Student: How does a nanobody hold on to a site made mostly of loops, rich in glycine, proline and small polar residues? That is the problem on this DUF6385 domain-containing protein from Actinomycetes.

The target sequence: MRESHTAILERRNALDHDHLTEPFECAWASEATFYVYPTGPGPAVRLRAECSADGQRWVPHGADTEVAADGSGARLPLSHFDGWLRLRLSRSDDSATTVAYDVYLTLKE

The starting nanobody: QVQLQESGGGLVQAGGSLRLSCAASGTTSSILNGGWYRQAPGKERELVASIDGKGRTYYADSVKGRFTISRDNAKNTVYLQMNSLKPEDTAVYYCAVLRPNPDVPGDPDFYWGQGTQVTVSS

The two are predicted to dock like this:
């Protein structure tokens, strides 16, 4: 049986600038998905995955998407990663307001 | 639970003004963040403006300088002042709010109004 796991990485976090989720060890998994749900009104958030072999030095995975400014959530599926994953959340708008969100990571062996 | 009452929509000539109101009622904590979305026929819903708990605002480029979002914390109400209206502003406008610190996992964090029609004739 293939093992699966769901982790809550961020809960009701307020995004006012670039943010990196805590590194998550995922060497046992072959598939991963980040889920990001807005928890309040706010502008769009760009999502970019990063991966690491050692949990300290990071490179872009290449996967990216956006939480659209329409109140819906976003899903970022990944393959071809090892070791460690994190998510970079960023804003392209210049407003000072905050965006509230939750981040989940699902993993599958 | 929280109910959102939207008001202030209607028909207006281009160049006119409308003020939308969104009042939260029920057993309530204060609204943390509020916002207005709109959806025109055949288009995706878009954020028009938002305001956070400290009064910091965001506006879509299409409405900057014409629309102003504000809040009255004593009344748990979010307002959208819409000036210099254009036919392109015609849409159903939806209020949305973030409720602070829900106690029940799985409760929706967003609360949405039923929508109010704004029609701008040329």

Tutor: Such a surface offers few large side chains, so much of what a binder can reach is backbone and proline rings. All structures and outcomes here are computed, with no assay behind them. Numbering runs sequentially along each chain, not by an antibody scheme.

At the start, binder framework residues Y37, R45, L47 and W112 meet the target's A69–G71 loop. CDR2 lies against target D93–T98, CDR3 covers target P38–G40, and target P41 sits against binder Y37 and S50. This is our first baseline.

Student: What happens with D52S in CDR2 and L98Y in CDR3?

Tutor: Predicted binding is greatly reduced, and no reliable pose emerges. Binder D52 hydrogen-bonds to target T97 and T98, while binder L98 rests against target R12, T39 and G40. Serine may fall short and tyrosine may crowd, but the effects cannot be separated.

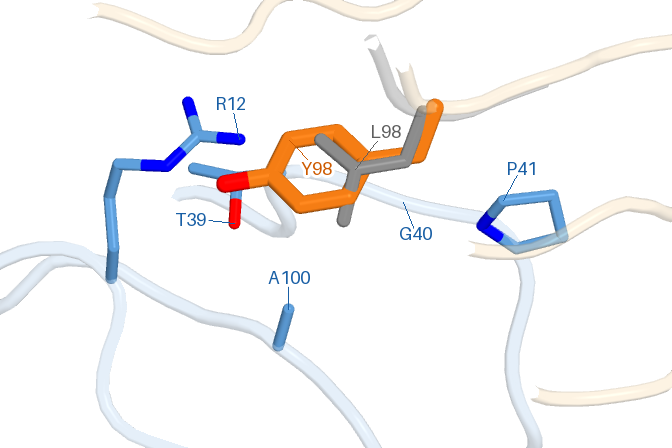
L98Y beside target R12, T39 and G40, with the old side chain gray, the new one orange and target residues blue. Each close-up shows one of several predicted models, with close polar atoms joined by dashes; a bond that most other predictions lack is treated as absent in the text.

Student: And Y58L in CDR2 with F110L in CDR3?

Tutor: That is a poorer predicted binder, and its pose shifts. Binder Y58 lies against target P43, D93 and S95, whereas its replacement meets A69. F110 spans target P38–G40 and G71, but leucine keeps only G40. Despite new CDR1 contacts, binder Y37 loses its packing too. Flat rings may cover these loops better than branched chains.

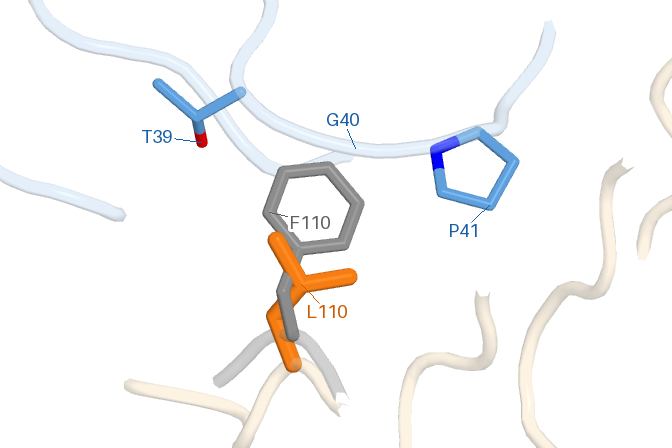
F110L near target T39, G40 and P41.

Student: How about L32A and G34Q in CDR1, plus F110D?

Tutor: The combination is computed to be strongly unfavorable, with no dependable pose. Binder L32 only grazes target R12, and G34 grazes P41. Replacing F110's broad nonpolar contact with a small charged group is a plausible cause, though not an isolated one.

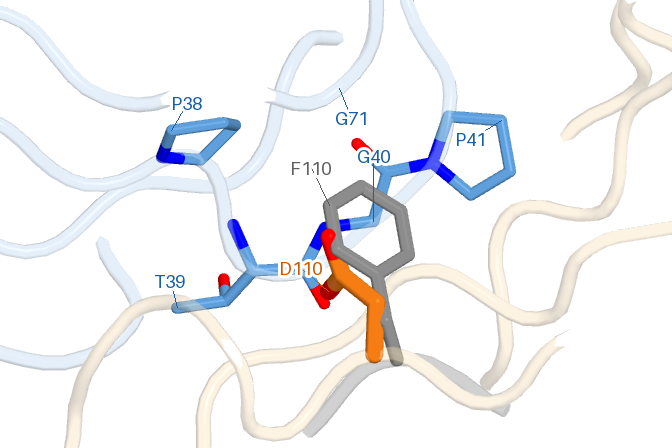
F110D with target P38–P41 and G71.

Student: What about N33Y and G35F in CDR1, with R99W in CDR3?

Tutor: Predicted binding drops sharply, leaving the placement uncertain. Binder N33 and G35 sit at the edge of target P41, where there may be no room for two rings. R99 bonds to target R12 through its backbone, which tryptophan could in principle still do.

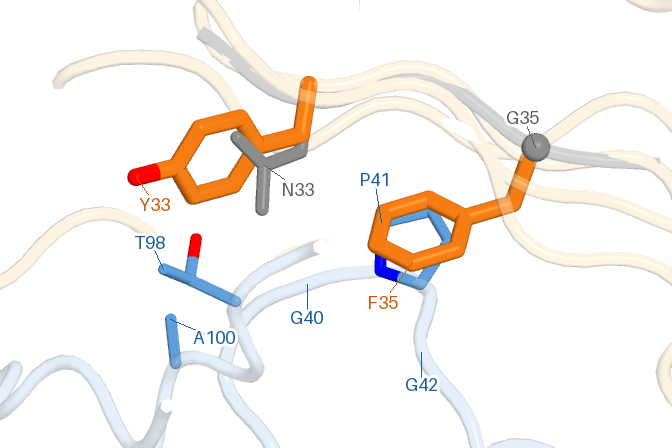
N33Y and G35F around target P41 and T98.

Student: Suppose CDR2 takes S50W and R56S, alongside F110S?

Tutor: The result is a much poorer predicted binder, without a credible pose. Binder S50 already touches target P41, so tryptophan may collide there. The serines also shorten R56, which lies along target A96 and T97, and strip away F110's ring.

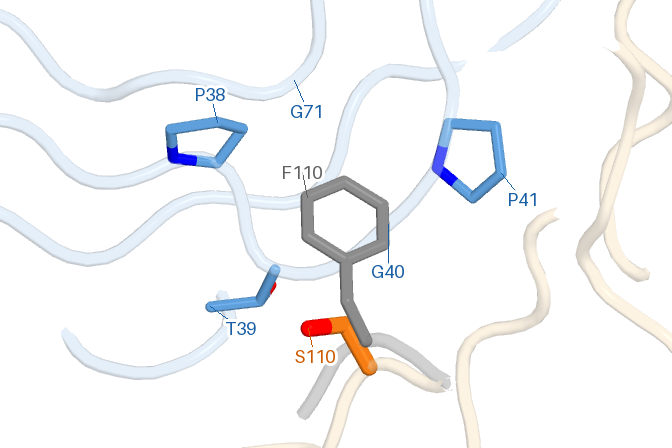
F110S opposite target P38–P41 and G71.

Student: What do G34N and Y58E do?

Tutor: They greatly reduce predicted binding, and the complex is unresolved. Glutamate replaces a ring lying against target P43 and D93, possibly setting acid against acid. Asparagine adds a side chain near target P41 and could also contribute.

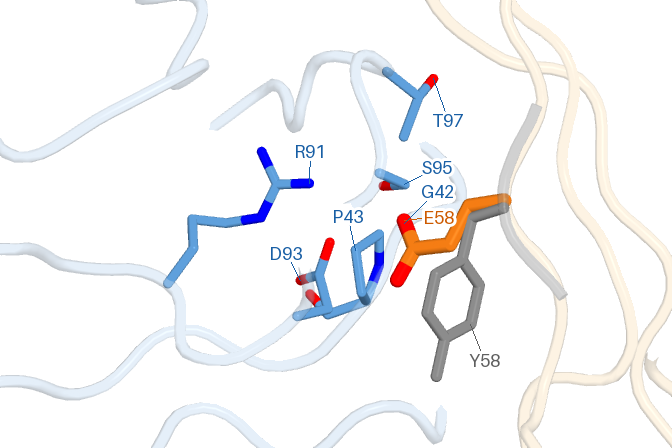
Y58E among target P43, R91, D93 and S95.

Student: And N33S, S50G and R99A?

Tutor: These are computed to be very unfavorable, yielding no trustworthy pose. All three shrink side chains, and glycine removes the one that binder S50 sets against target P41. The other contacts are faint or made through backbone, so they explain little.

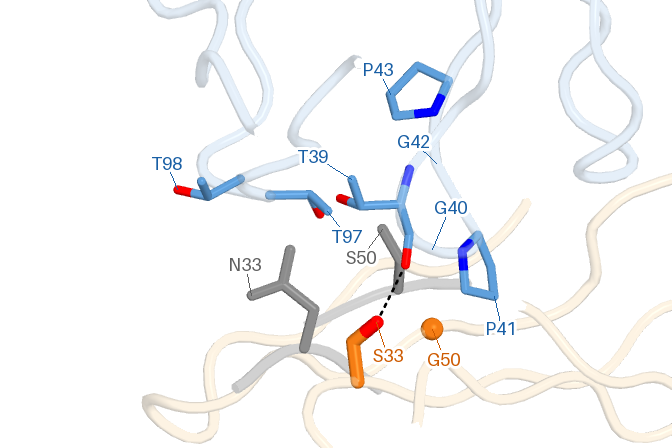
N33S and S50G near target P41 and T98.

Student: How does the trial with N33M, Y58R and F110I go?

Tutor: Predicted binding falls steeply, with no settled pose. The rings covering target P43 and P38–G40 both disappear. Arginine might pair with target D93, and isoleucine stays hydrophobic, but neither is enough in combination with methionine near target P41.

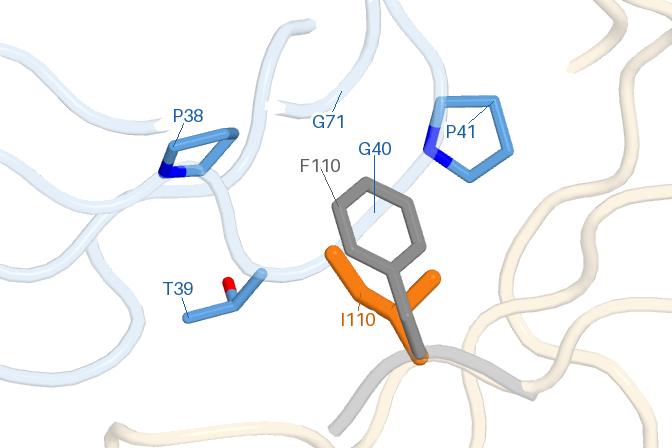
F110I facing target P38–P41 and G71.

Student: What of G34H, R56G and, in CDR3, V97S?

Tutor: Predicted binding is reduced, although a pose survives. Binder H34 and S97 brush target P41 as their predecessors do. G56 keeps the backbone hydrogen bond to target T97 but gives up packing on A96 and T97. The framework gains a bond from Y37 to target A69, yet loses L47's bond there and its packing on G71.

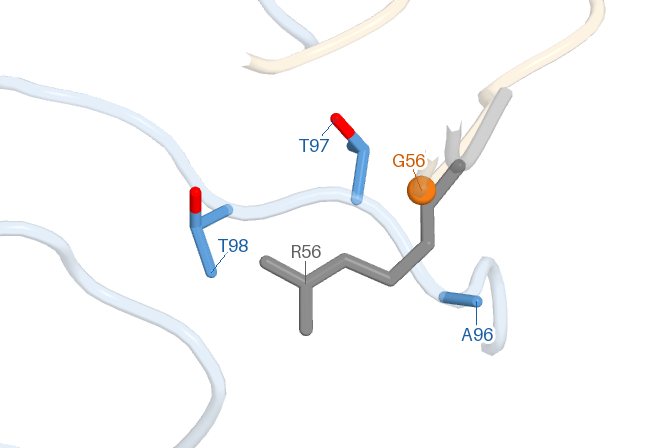
R56G next to target A96, T97 and T98.

Student: And N33S paired with L98D?

Tutor: That is a far poorer predicted binder, with no clear pose. Aspartate might attract target R12, but it replaces leucine's nonpolar contact with target T39 and G40, where a charge could be costly to bury. Serine near target P41 may share responsibility.

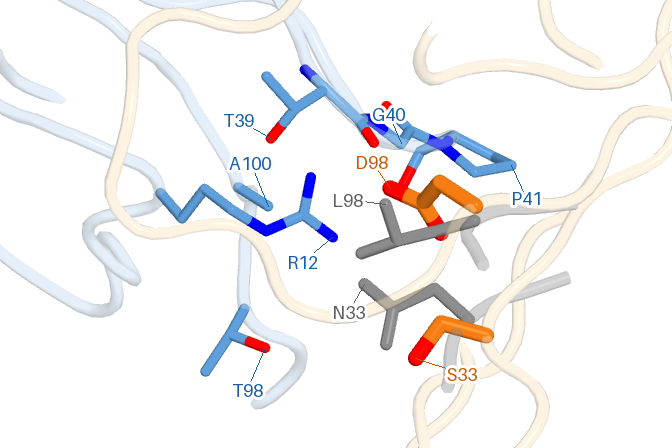
L98D and N33S with target R12, T39–P41 and T98.

Student: What follows from L32Y, N33L and R56N?

Tutor: Predicted binding is improved, and this becomes the baseline. Where binder N33 only skims target P41 and T98, leucine packs against both, plausibly suiting the proline ring and threonine methyl. N56 preserves arginine's packing and backbone bond, and Y32 just reaches target T98.

Binder R99 loses its bond to target R12, while D109 now forms a salt bridge with R12 and is no longer close to target D102. Binder F110 trades target G71 for P41. No single edit can take the credit.

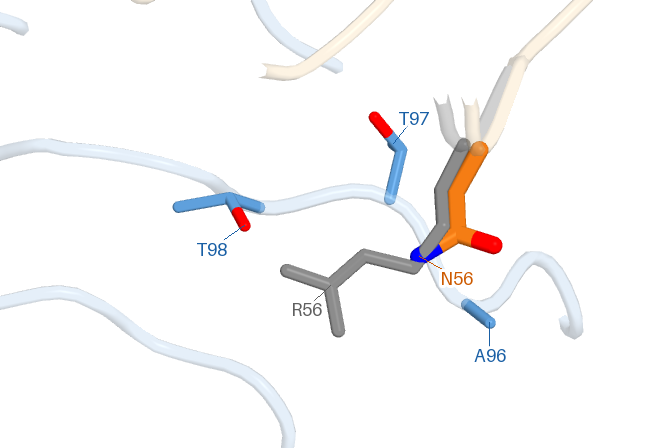
R56N alongside target A96, T97 and T98.

Student: From there, what about G35V, F110L and CDR3's D109Y?

Tutor: The set is computed to be highly unfavorable, and no convincing pose remains. It removes the salt bridge to target R12 and the ring over target P38–P41, while valine may crowd P41.

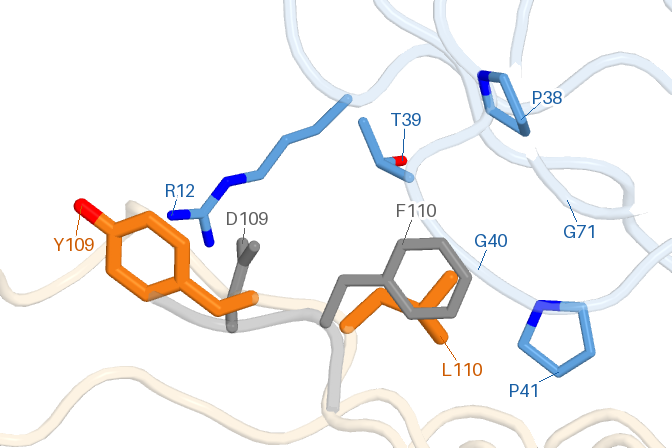
F110L and D109Y near target R12 and P38–P41.

Student: How do G35A, Y58N and L98V fare?

Tutor: Predicted binding is much reduced, with the pose in doubt. Asparagine probably cannot match binder Y58's reach across target P43, D93, S95 and T97. Valine shortens the side chain against target T39 and G40, and alanine adds a methyl near P41.

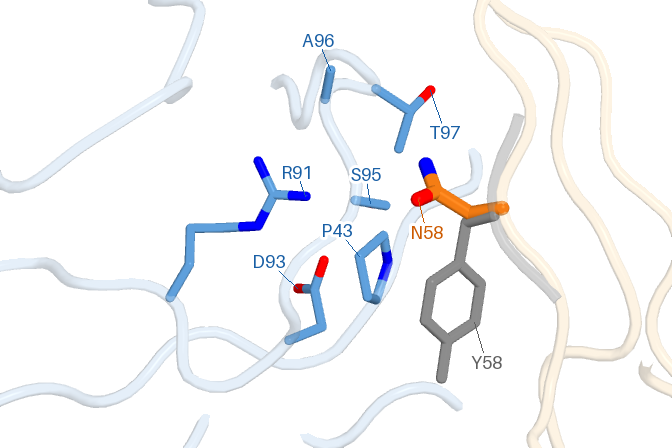
Y58N with target P43, D93, S95 and T97.

Student: And D109L with F110Y?

Tutor: They give a much poorer predicted binder. The pose moves, neither new residue holds a steady target contact, and binder L98 leaves target T39. The lost salt bridge, the added hydroxyl or both could be responsible.

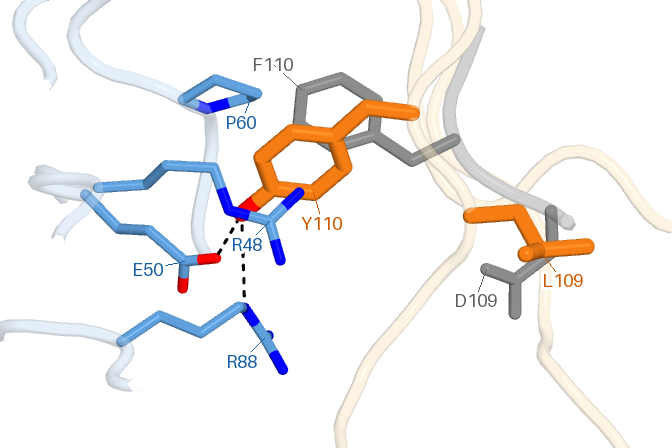
F110Y and D109L with target R48, E50, P60 and R88.

Student: What about S29G in CDR1 and P108Y in CDR3?

Tutor: The pair is computed to be favorable, so both edits join the baseline. Neither position touches the target consistently before or after, and binder Y58 even loses its packing on target T97. The contacts do not explain the gain, though altered loop shape or flexibility might.

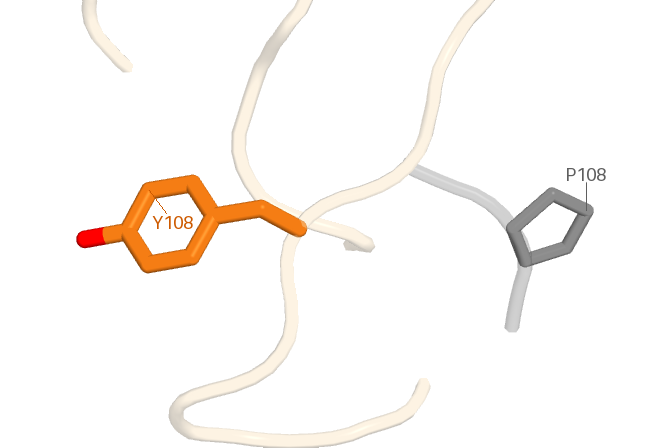
P108Y, with no target residue close enough to be drawn.

Student: Then L33H, G34S and D52Y?

Tutor: Predicted binding declines sharply, and the binder has no reliable placement. Histidine puts a polar ring where leucine meets target P41 and T98, and serine adds bulk near P41. Tyrosine is unlikely to reproduce binder D52's hydrogen bonds to the side chain and backbone of target T98.

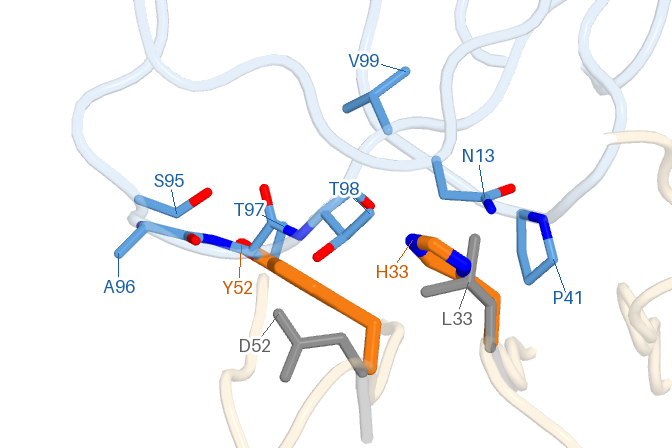
L33H and D52Y around target P41, T97 and T98.

Student: What comes of S50N, V97T and F110Y?

Tutor: A far poorer predicted binder, lacking a dependable pose. All three original residues touch target P41, V97 only lightly, and each edit adds polar atoms. That may suit a proline ring badly, although F110Y is again not tested alone.

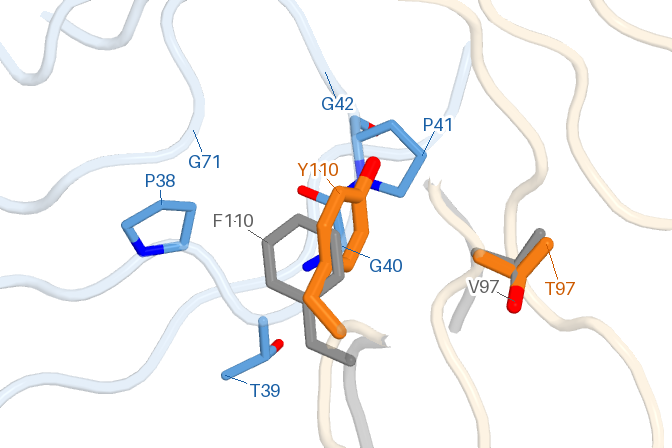
F110Y and V97T by target P38–G42.

Student: And CDR2's I51Q and D52T, with F110N?

Tutor: These are computed to be strongly unfavorable, with no firm pose. Binder I51 has only a glancing contact with target T97. The likelier costs are losing the carboxylate that bonds to target T98 and the ring spanning P38–P41.

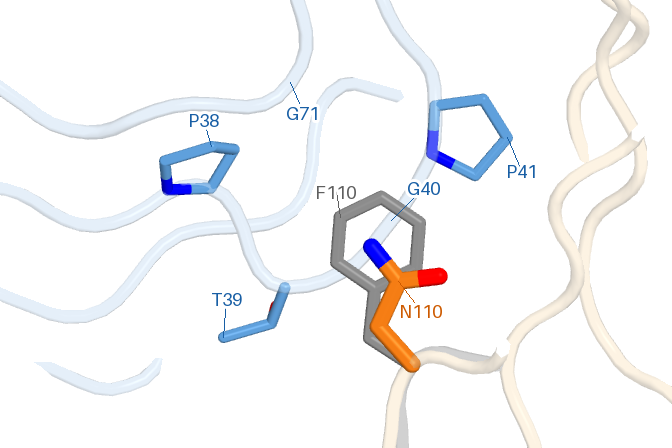
F110N against target P38–P41 and G71.

Student: What happens with G29H and L33N?

Tutor: Predicted binding is greatly reduced. Binder position 29 still has no steady contact, while asparagine merely brushes target P41 and A100 in place of leucine's packing on P41 and T98. Binder D52 also stops packing on T98, though D52 and Y58 gain contacts with target T97. This supports a role for leucine, but G29H could matter too.

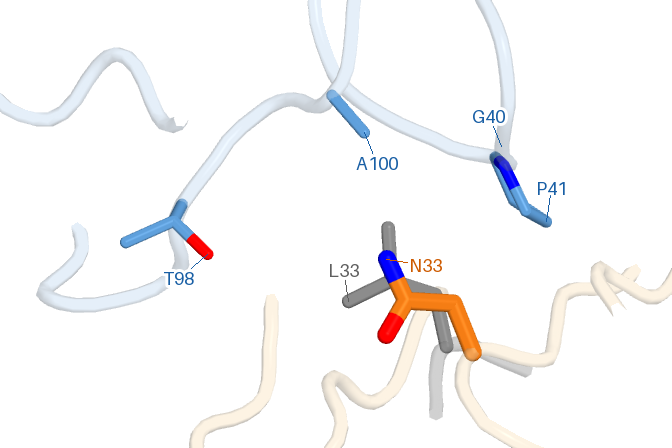
L33N near target P41, T98 and A100.

Student: Which design comes out best overall?

Tutor: The one carrying S29G, L32Y, N33L, R56N and P108Y. It is a far better predicted binder than the start, though its modelled interface is only moderately confident.

Its sequence: QVQLQESGGGLVQAGGSLRLSCAASGTTGSIYLGGWYRQAPGKERELVASIDGKGNTYYADSVKGRFTISRDNAKNTVYLQMNSLKPEDTAVYYCAVLRPNPDVPGDYDFYWGQGTQVTVSS

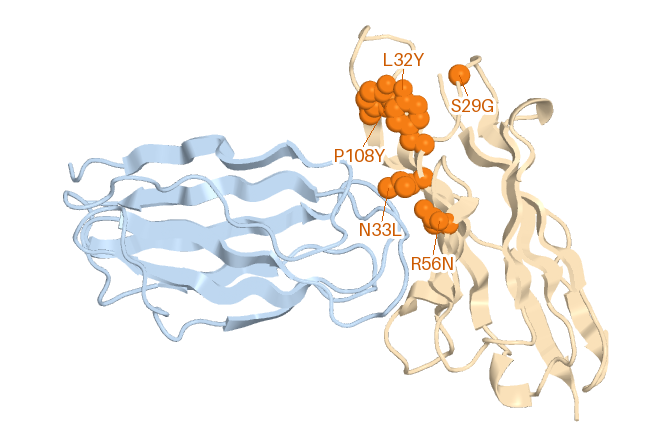
The final complex, with the target pale blue, the binder pale orange and side chains that differ from the start as orange spheres.

Student: So what does this target want from a binder?

Tutor: The predictions favor close, largely nonpolar cover for the target's P38–P43 stretch: binder L33, Y37 and a small S50 around P41, L98 against T39, and aromatic rings at F110 and Y58. Beside it, they favor polar partners for the target's threonines, with binder D52 bonding to T98 and N56 packing on T97 while bonding through its backbone. Framework Y37, R45, L47 and W112 hold the target's A69–G71 loop, though they are never varied. Binder G29 and Y108 are favored as a pair, for reasons the contacts leave open.

The predictions argue against replacing binder F110, Y58, D52, L98 or D109, and against enlarging G34, G35 or S50 near target P41. Since every trial combines edits, these are patterns across variants, not isolated effects.